Mutating a minibinder against a Bacteroidota peptidase domain

The target is a Bacteroidota protein containing a peptidase S24/S26A/S26B/S26C domain. Its binding site combines one face of a helix with the edge of a neighboring strand, and the binder was a 72-residue miniprotein built around strands and loops.

Target sequence: MNIEDREQIWELNKKVLQSGATVKIQLSGTSMFPYLKKNDIGYYQFIAPELLQKGDIVAFEQHENFITHRLIKISNSNLFLTRGDACIDFDKTIGASAIIGKLIKIERNGKLISLITPYRNFLHKLFATHRIFIRLYAKFI

Starting binder sequence: MKLRLTLRYPDGREETVELPVTRAERDESGVVYVDEEFNLTVELPLTANASGRWQATGPRVTVVDVEPIPDD

The predicted pose of the binder on its target:
């Protein structure tokens, strides 16, 4: 498959994802440890960029790979700042077109865990405020 | 194999496209397809519309029809 065909097929997939499809991606790294673990299966849905909030976990495209990180800040110019929970540095800011979807649940050890409950929403906002809250969470799990 | 998809946009325009996929299955709740080139598993929840056709409605596009086309 040549580069032009691959890009064309990827753009078609992105159109389909905007129809309310759910995308499943197995997490291979540790950048969201300890909240998300290696080999978790993430379930993502497209969300209109104006509905994204600080603390949401998103999948975005970077260098032909999908990265799952936490949304730390949304600028007035519709730029999104992300960072992995286990990462020291912030990511380079991205535009809305790079965001594939919001993580809505995970599968871990065969068990489905929703991440869009009121309790989880509160935790996610707290985690985006300061990483110390992630460390406190890790002590109680 | 390919999935033939009919997409409807907010302005009412429709477009038919053929999406190469590794495999796909359809049941009462929708279509699941796998694209191993992109390492994607995609679940399309299809519901009947007023005309009896199955569709998945999203914020930016509606998939108004999905038809699998097997390889020759």
């Amino acid at each position: 498959m040549n580069i032009e065909d691959r890009e064309q097929i990827w753009e078609l997939n992105k159109k389909v994802l905007q129809s309310g499809a759910t995308v499943k991606i197995q997490l291979s790294g540790t950048s969201m440890f300890p909240y998300l673990k290696k080999n978790d299966i993430g379930y993502y849905q497209f969300i209109a960029p104006e509905l994204l909030q600080k603390g949401d976990i998103v999948a975005f495209e970077q260098h032909e790979n999908f990265i799952t990180h936490r949304l730390i800040k949304i600028s007035n110019s519709n730029l999104f700042l992300t960072r992995g929970d286990a990462c020291i540095d912030f990511d380079k800011t991205i535009g809305a077109s790079a965001i594939i979807g919001k993580l809505i649940k995970i599968e871990r050890n065969g068990k489905l865990i929703s991440l869009i409950t009121p309790y989880r929403n509160f935790l996610h906002k707290l985690f985006a405020t300061h990483r110390i809250f992630i460390r406190l969470y890790a002590k109680f799990i | 194999m390919k999935l033939r998809l009919t997409l409807r946009y907010p302005d009412g325009r429709e477009e038919t496209v053929e999406l190469p996929v590794t495999r796909a299955e359809r049941d009462e709740s929708g279509v699941v397809y796998v694209d191993e080139e992109f390492n994607l598993t995609v679940e399309l929840p299809l519901t009947a519309n007023a005309s009896g056709r199955w569709q998945a409605t999203g914020p930016r596009v509606t998939v108004v029809d999905v038809e699998p086309i097997p390889d020759d």

The target's helix runs through R6, I9, W10, L12, N13, K15, V16, Q18 and S19. At the start, the binder covered it with mostly nonpolar side chains, while binder T41 and E43 paired backbone to backbone with K24 and T22 on the target's strand. All structures and changes in binding described here were computed, not measured. Each mutant was made from the best design so far, the current lead, and compared with it.

The first mutant was V42H, on the binder's pairing strand, where the valine rested against target L17. It was predicted to bind more weakly. The histidine lay against target N13 and V23 instead, and binder Y33 lost its hydrogen bond to N13. A larger, polar ring probably fitted poorly between the target's helix and strand.

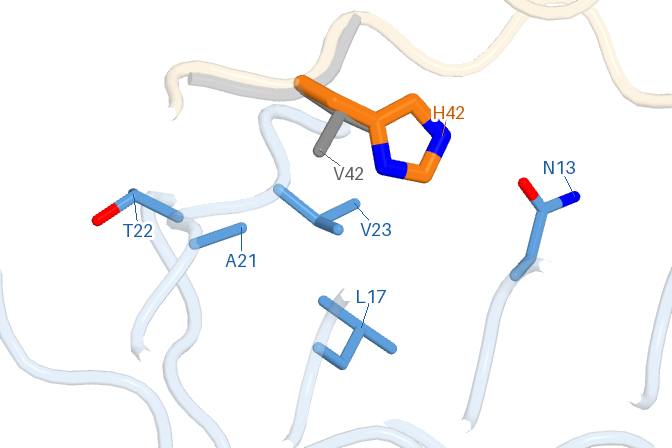
V42H beside target N13, L17 and V23, with the old side chain in gray, the new one in orange and target residues in blue. Each close-up shows one of several predicted models, with close polar atoms joined by dashes; some don't hold up in repeat predictions, and the text doesn't count them.

V63K changed a valine in the binder's last strand that touched target S19. The prediction was for weaker binding. The lysine found no steady partner, and the nearby loop rearranged: binder R60 took over from G58 in hydrogen bonding to the S19 backbone, and P59 left target F46. A long, charged side chain may have unsettled this end of the interface.

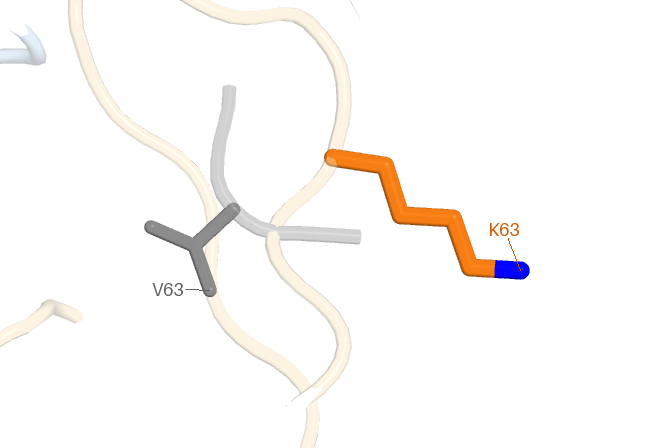
V63K, with the old binder laid onto the new pose and no target residue near enough to draw.

Next came F38R with E43I. Binder F38, in a loop, lay against target R6, I9 and W10, while E43 formed a salt bridge with target K24. Predicted binding stayed about the same. The arginine still touched I9 and W10 and hydrogen bonded to the backbone of R6. The isoleucine gave up the salt bridge but kept its contact with K24 and the backbone bond to T22, suggesting that the charge was dispensable.

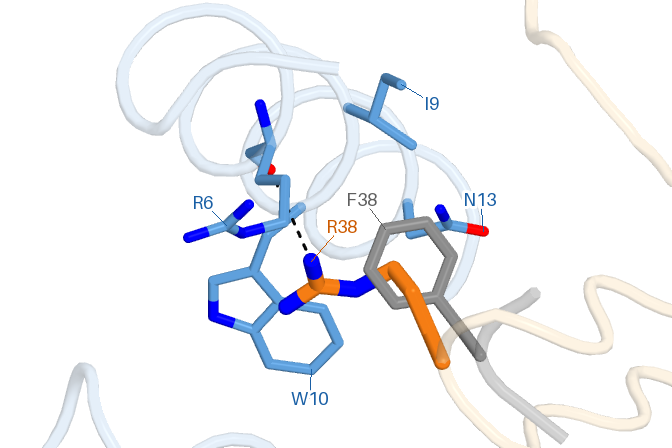
F38R with target R6, I9, W10 and N13.

P59G removed a loop proline that sat against target F46. This mutant was predicted to bind about as tightly as the current lead. The glycine lost F46 but made a backbone hydrogen bond with target S19, and binder V61 made another with Q18. Those bonds may have offset the lost packing.

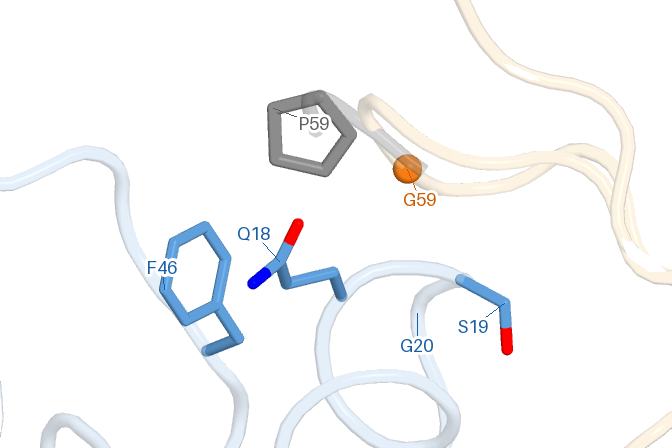
P59G with target Q18, S19, G20 and F46.

F38R was then tested alone, again replacing the ring that covered target R6, I9 and W10. Predicted binding hardly moved. This time the arginine touched only I9, and binder E37 lost its salt bridge to R6. The phenylalanine apparently contributed less than its size suggested, and by comparison with the double mutant, E43I seemed close to neutral too.

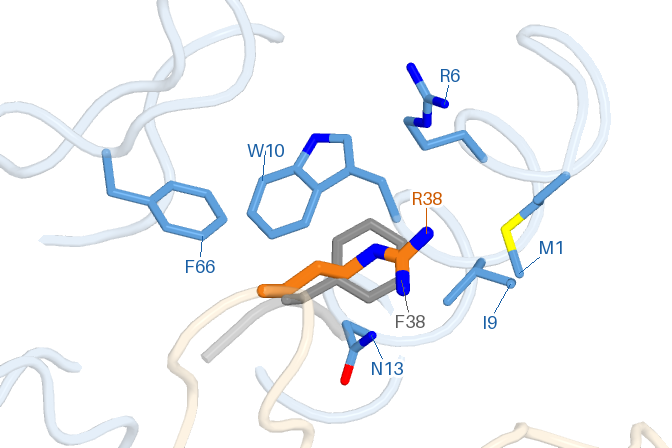
F38R with nearby target residues including R6, I9, W10 and F66.

T57R and V61T came together. Binder T57 only grazed target S19, and V61, in the following loop, touched Q18 and S19. The pair left predicted binding essentially unchanged. R57 made a backbone hydrogen bond with target G20, and T61 bonded to the backbone of K15, Q18 and S19. Binder G58 and V63 lost their hold on S19, however, so the new polar contacts may simply have replaced old ones.

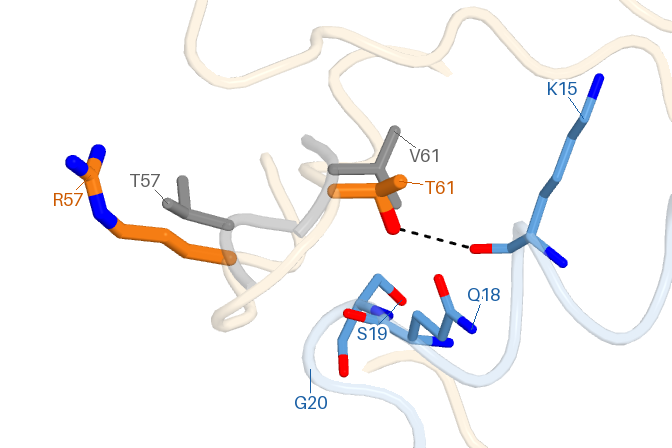
T57R and V61T with target K15, Q18, S19 and G20.

Another pair was P45S with V63R. Binder P45, at the end of the pairing strand, brushed target G20 and A21, and V63 touched S19. This mutant was predicted to bind far more weakly, and no reliable bound structure emerged. The blame could not be divided, although the result echoed V63K, the other long, positive side chain at position 63. Losing the proline's rigidity may also have mattered.

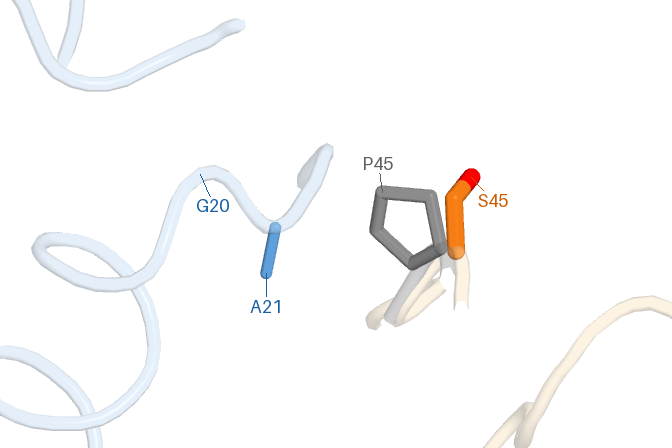
P45S with target G20 and A21.

R60L altered a binder loop residue that leaned on target Q18 and F46. The model predicted little change in binding. Leucine kept both contacts, which suggested that the arginine's hydrocarbon stem had been more useful than its charge.

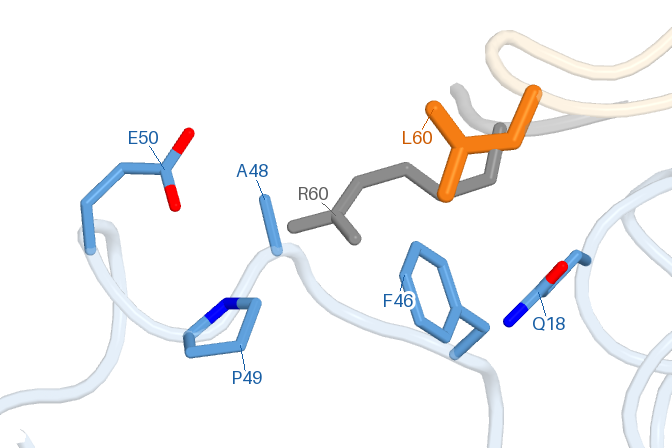
R60L with target Q18, F46 and residues A48 to E50.

E37D shortened an acidic loop residue that touched target M1 and formed a salt bridge with R6. Binding was predicted to be much as before. The aspartate stayed on M1, and a backbone hydrogen bond to R6 replaced the salt bridge. An exposed ion pair competes with water, which may be why the exchange mattered little.

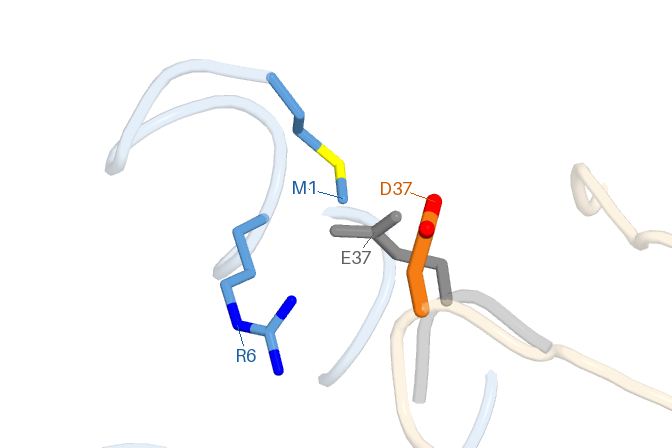
E37D with target M1 and R6.

E15D and E43D shortened the binder glutamates that paired with target K15 and K24, respectively. Predicted binding was again about level with the current lead. D15 had no steady contact, and D43 kept only the backbone bond to target T22, while binder D35 replaced Y33 in hydrogen bonding to N13. Both salt bridges appeared expendable while the strands stayed paired.

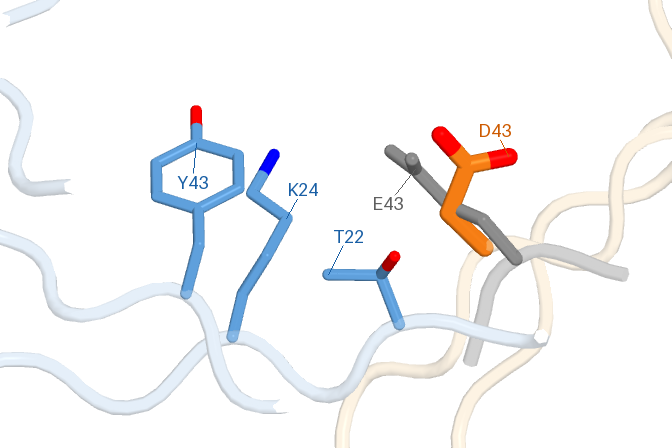
E43D with target T22, K24 and Y43.

D35P replaced a binder strand residue that only skimmed target I9 and N13. It made no clear difference to predicted binding. The proline settled against N13, while binder Y33 lost contact with target V16 and L40 gained V23. These small gains and losses perhaps cancelled.

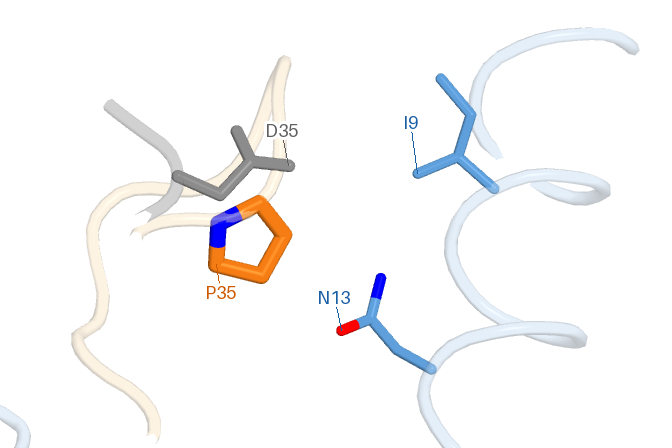
D35P with target I9 and N13.

F38L returned to the phenylalanine lying across target R6, I9 and W10. The mutant was predicted to bind more tightly and became the current lead. The leucine kept R6 and I9 but not W10. Elsewhere, binder L40 reached target V23, V61 gained a backbone bond with Q18, and E37 lost its salt bridge. Since arginine had brought no gain here, a compact nonpolar side chain may have let the binder seat better than either larger residue.

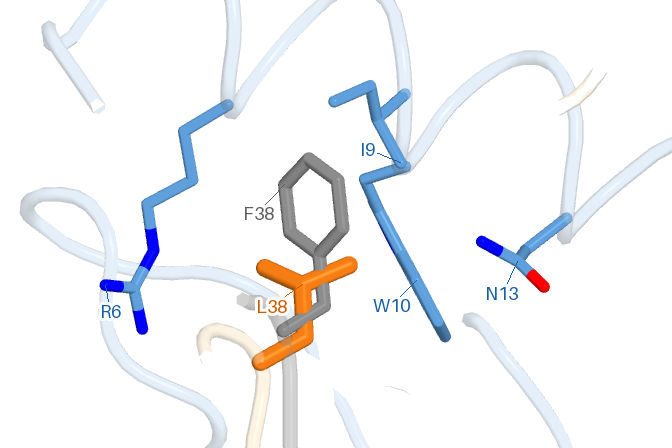
F38L with target R6, I9, W10 and N13.

E37D was tried again, now next to L38, where the glutamate touched only target M1. The prediction showed no real change in binding. As before, the aspartate kept M1 and made a backbone hydrogen bond to R6, so the length of this acid seemed unimportant.

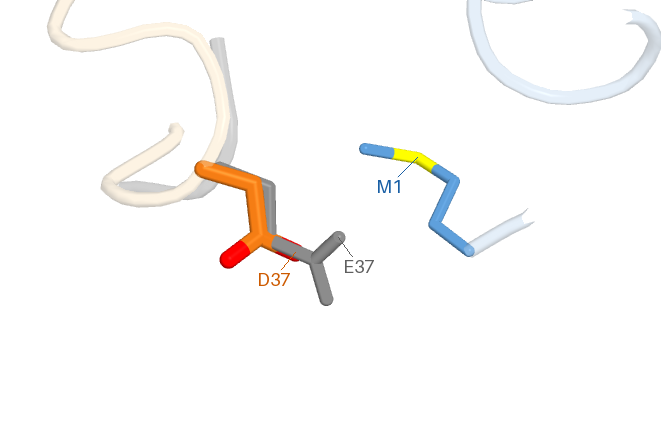
E37D with target M1.

V61Y enlarged the loop valine that now touched target Q18 and hydrogen bonded to its backbone. Tighter binding was predicted, and the mutation was carried forward alongside F38L. The tyrosine preserved both interactions and also lay against target K15, whose salt bridge with binder E15 disappeared. An aromatic ring can cover the long stems of lysine and glutamine, plausibly giving packing that valine and threonine were too short to supply.

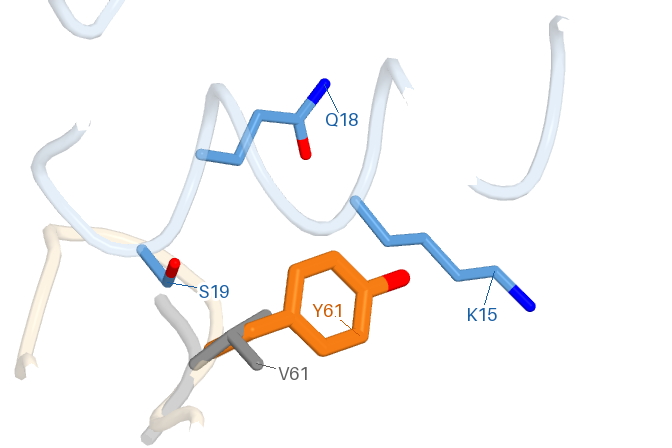
V61Y with target K15, Q18 and S19.

S29G changed a binder loop residue with no steady target contact. It was predicted to bind more weakly than the current lead. The glycine made no contact either, though binder L40 and V42 shifted toward target V23, and V42 left L17. The contacts did not clearly explain the loss, but glycine may have made the loop too flexible.

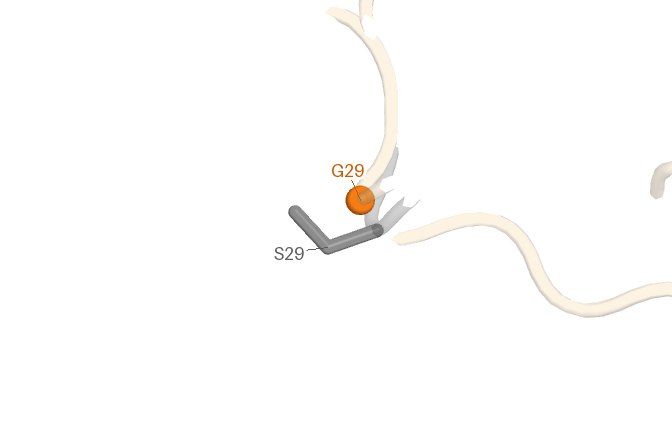
S29G, with no target residue close enough to show.

V17A trimmed a binder strand residue resting on target L12. Predicted binding held roughly steady. Alanine still reached L12, so a small nonpolar side chain appeared sufficient.

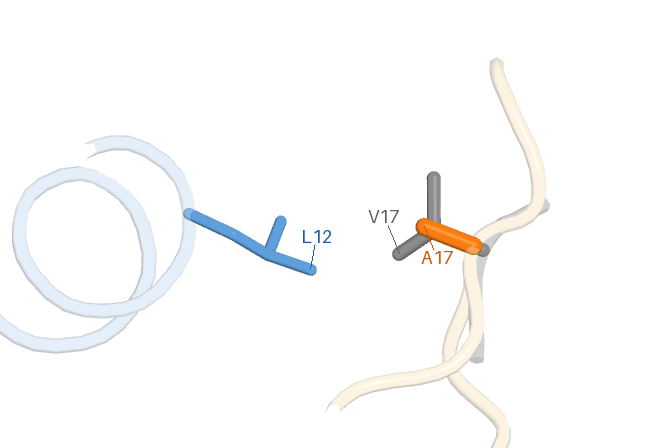
V17A with target L12.

G30R added a side chain at the start of a binder strand, where the glycine had no lasting target contact. The result was weaker predicted binding. The arginine did not engage the target, while binder E43 lost its packing and salt bridge with K24, and V42 lost L17. Similar losses had been tolerated earlier, so the cause may have lain in the binder's fold, where glycine allows backbone angles that arginine disfavors.

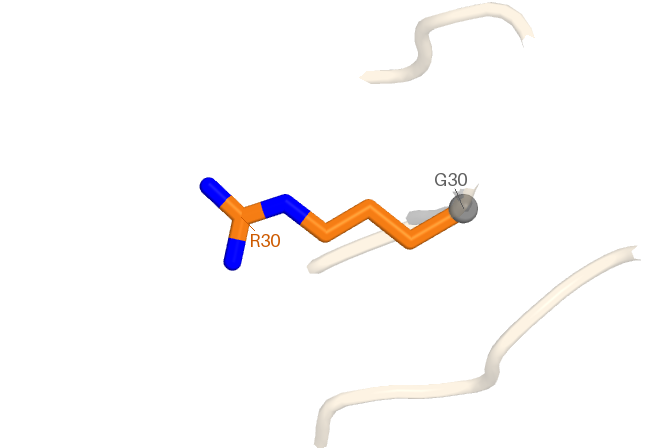
G30R, with no target residue within drawing range.

Y9D was combined with E36R. Binder Y9, on the first strand, hydrogen bonded to target K15, and E36, in a loop, had no steady partner. This mutant was predicted to bind more tightly and became the current lead. Neither new residue held a steady target contact, but binder E15 regained its salt bridge with K15, L7 reached target L12, and L19 moved from N13 to I9. The benefit was probably indirect, and neither mutation could be credited alone.

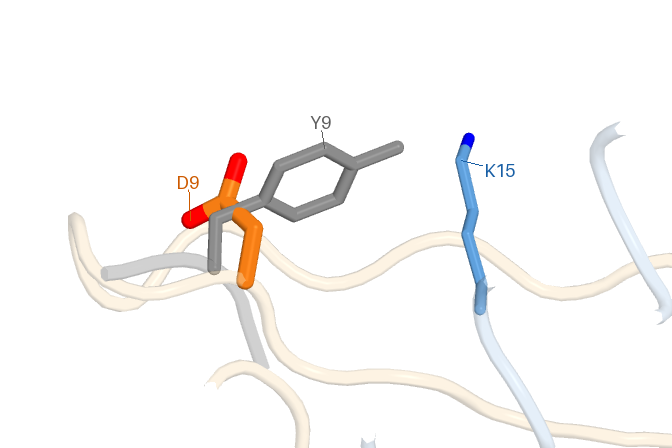
Y9D with target K15.

That mutant was the best design overall, carrying Y9D, E36R, F38L and V61Y. It was predicted to bind far more tightly than the starting binder, and its interface was modelled with confidence.

Final binder sequence: MKLRLTLRDPDGREETVELPVTRAERDESGVVYVDRELNLTVELPLTANASGRWQATGPRYTVVDVEPIPDD

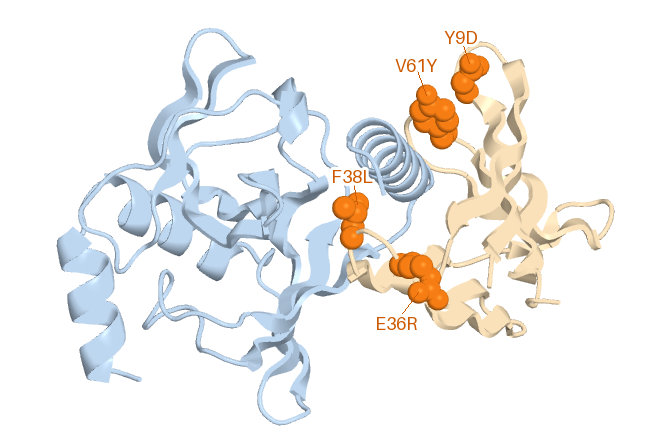
The final complex, with the target in pale blue, the binder in pale orange and the side chains that differ from the start as orange spheres.

For this target, the predictions favored broad nonpolar cover of the helix combined with backbone pairing along the strand. In the final model, binder L5, L7, V17 and L19 surrounded target L12, Y33 and L44 covered V16, and L40 met N13, I25 and F66. Binder positions 41 and 43 paired with target K24 and T22, while the loop from 58 to 61 held the backbone of Q18 and S19 and touched F46. The clearest side-chain preferences were leucine at binder position 38, finally nestled against target R6, I9, W10 and F66, and tyrosine at 61, against K15 and Q18.

Individual salt bridges and extra hydrogen bonds mattered little in the predictions, and positions 17, 37, 43 and 60 tolerated the replacements tried. The predictions argued against histidine at 42 and long, positive side chains at 63, and for keeping valine at both. They also favored retaining S29 and G30, and adopting D9 and R36 as a pair, even though none of these held a steady contact with the target.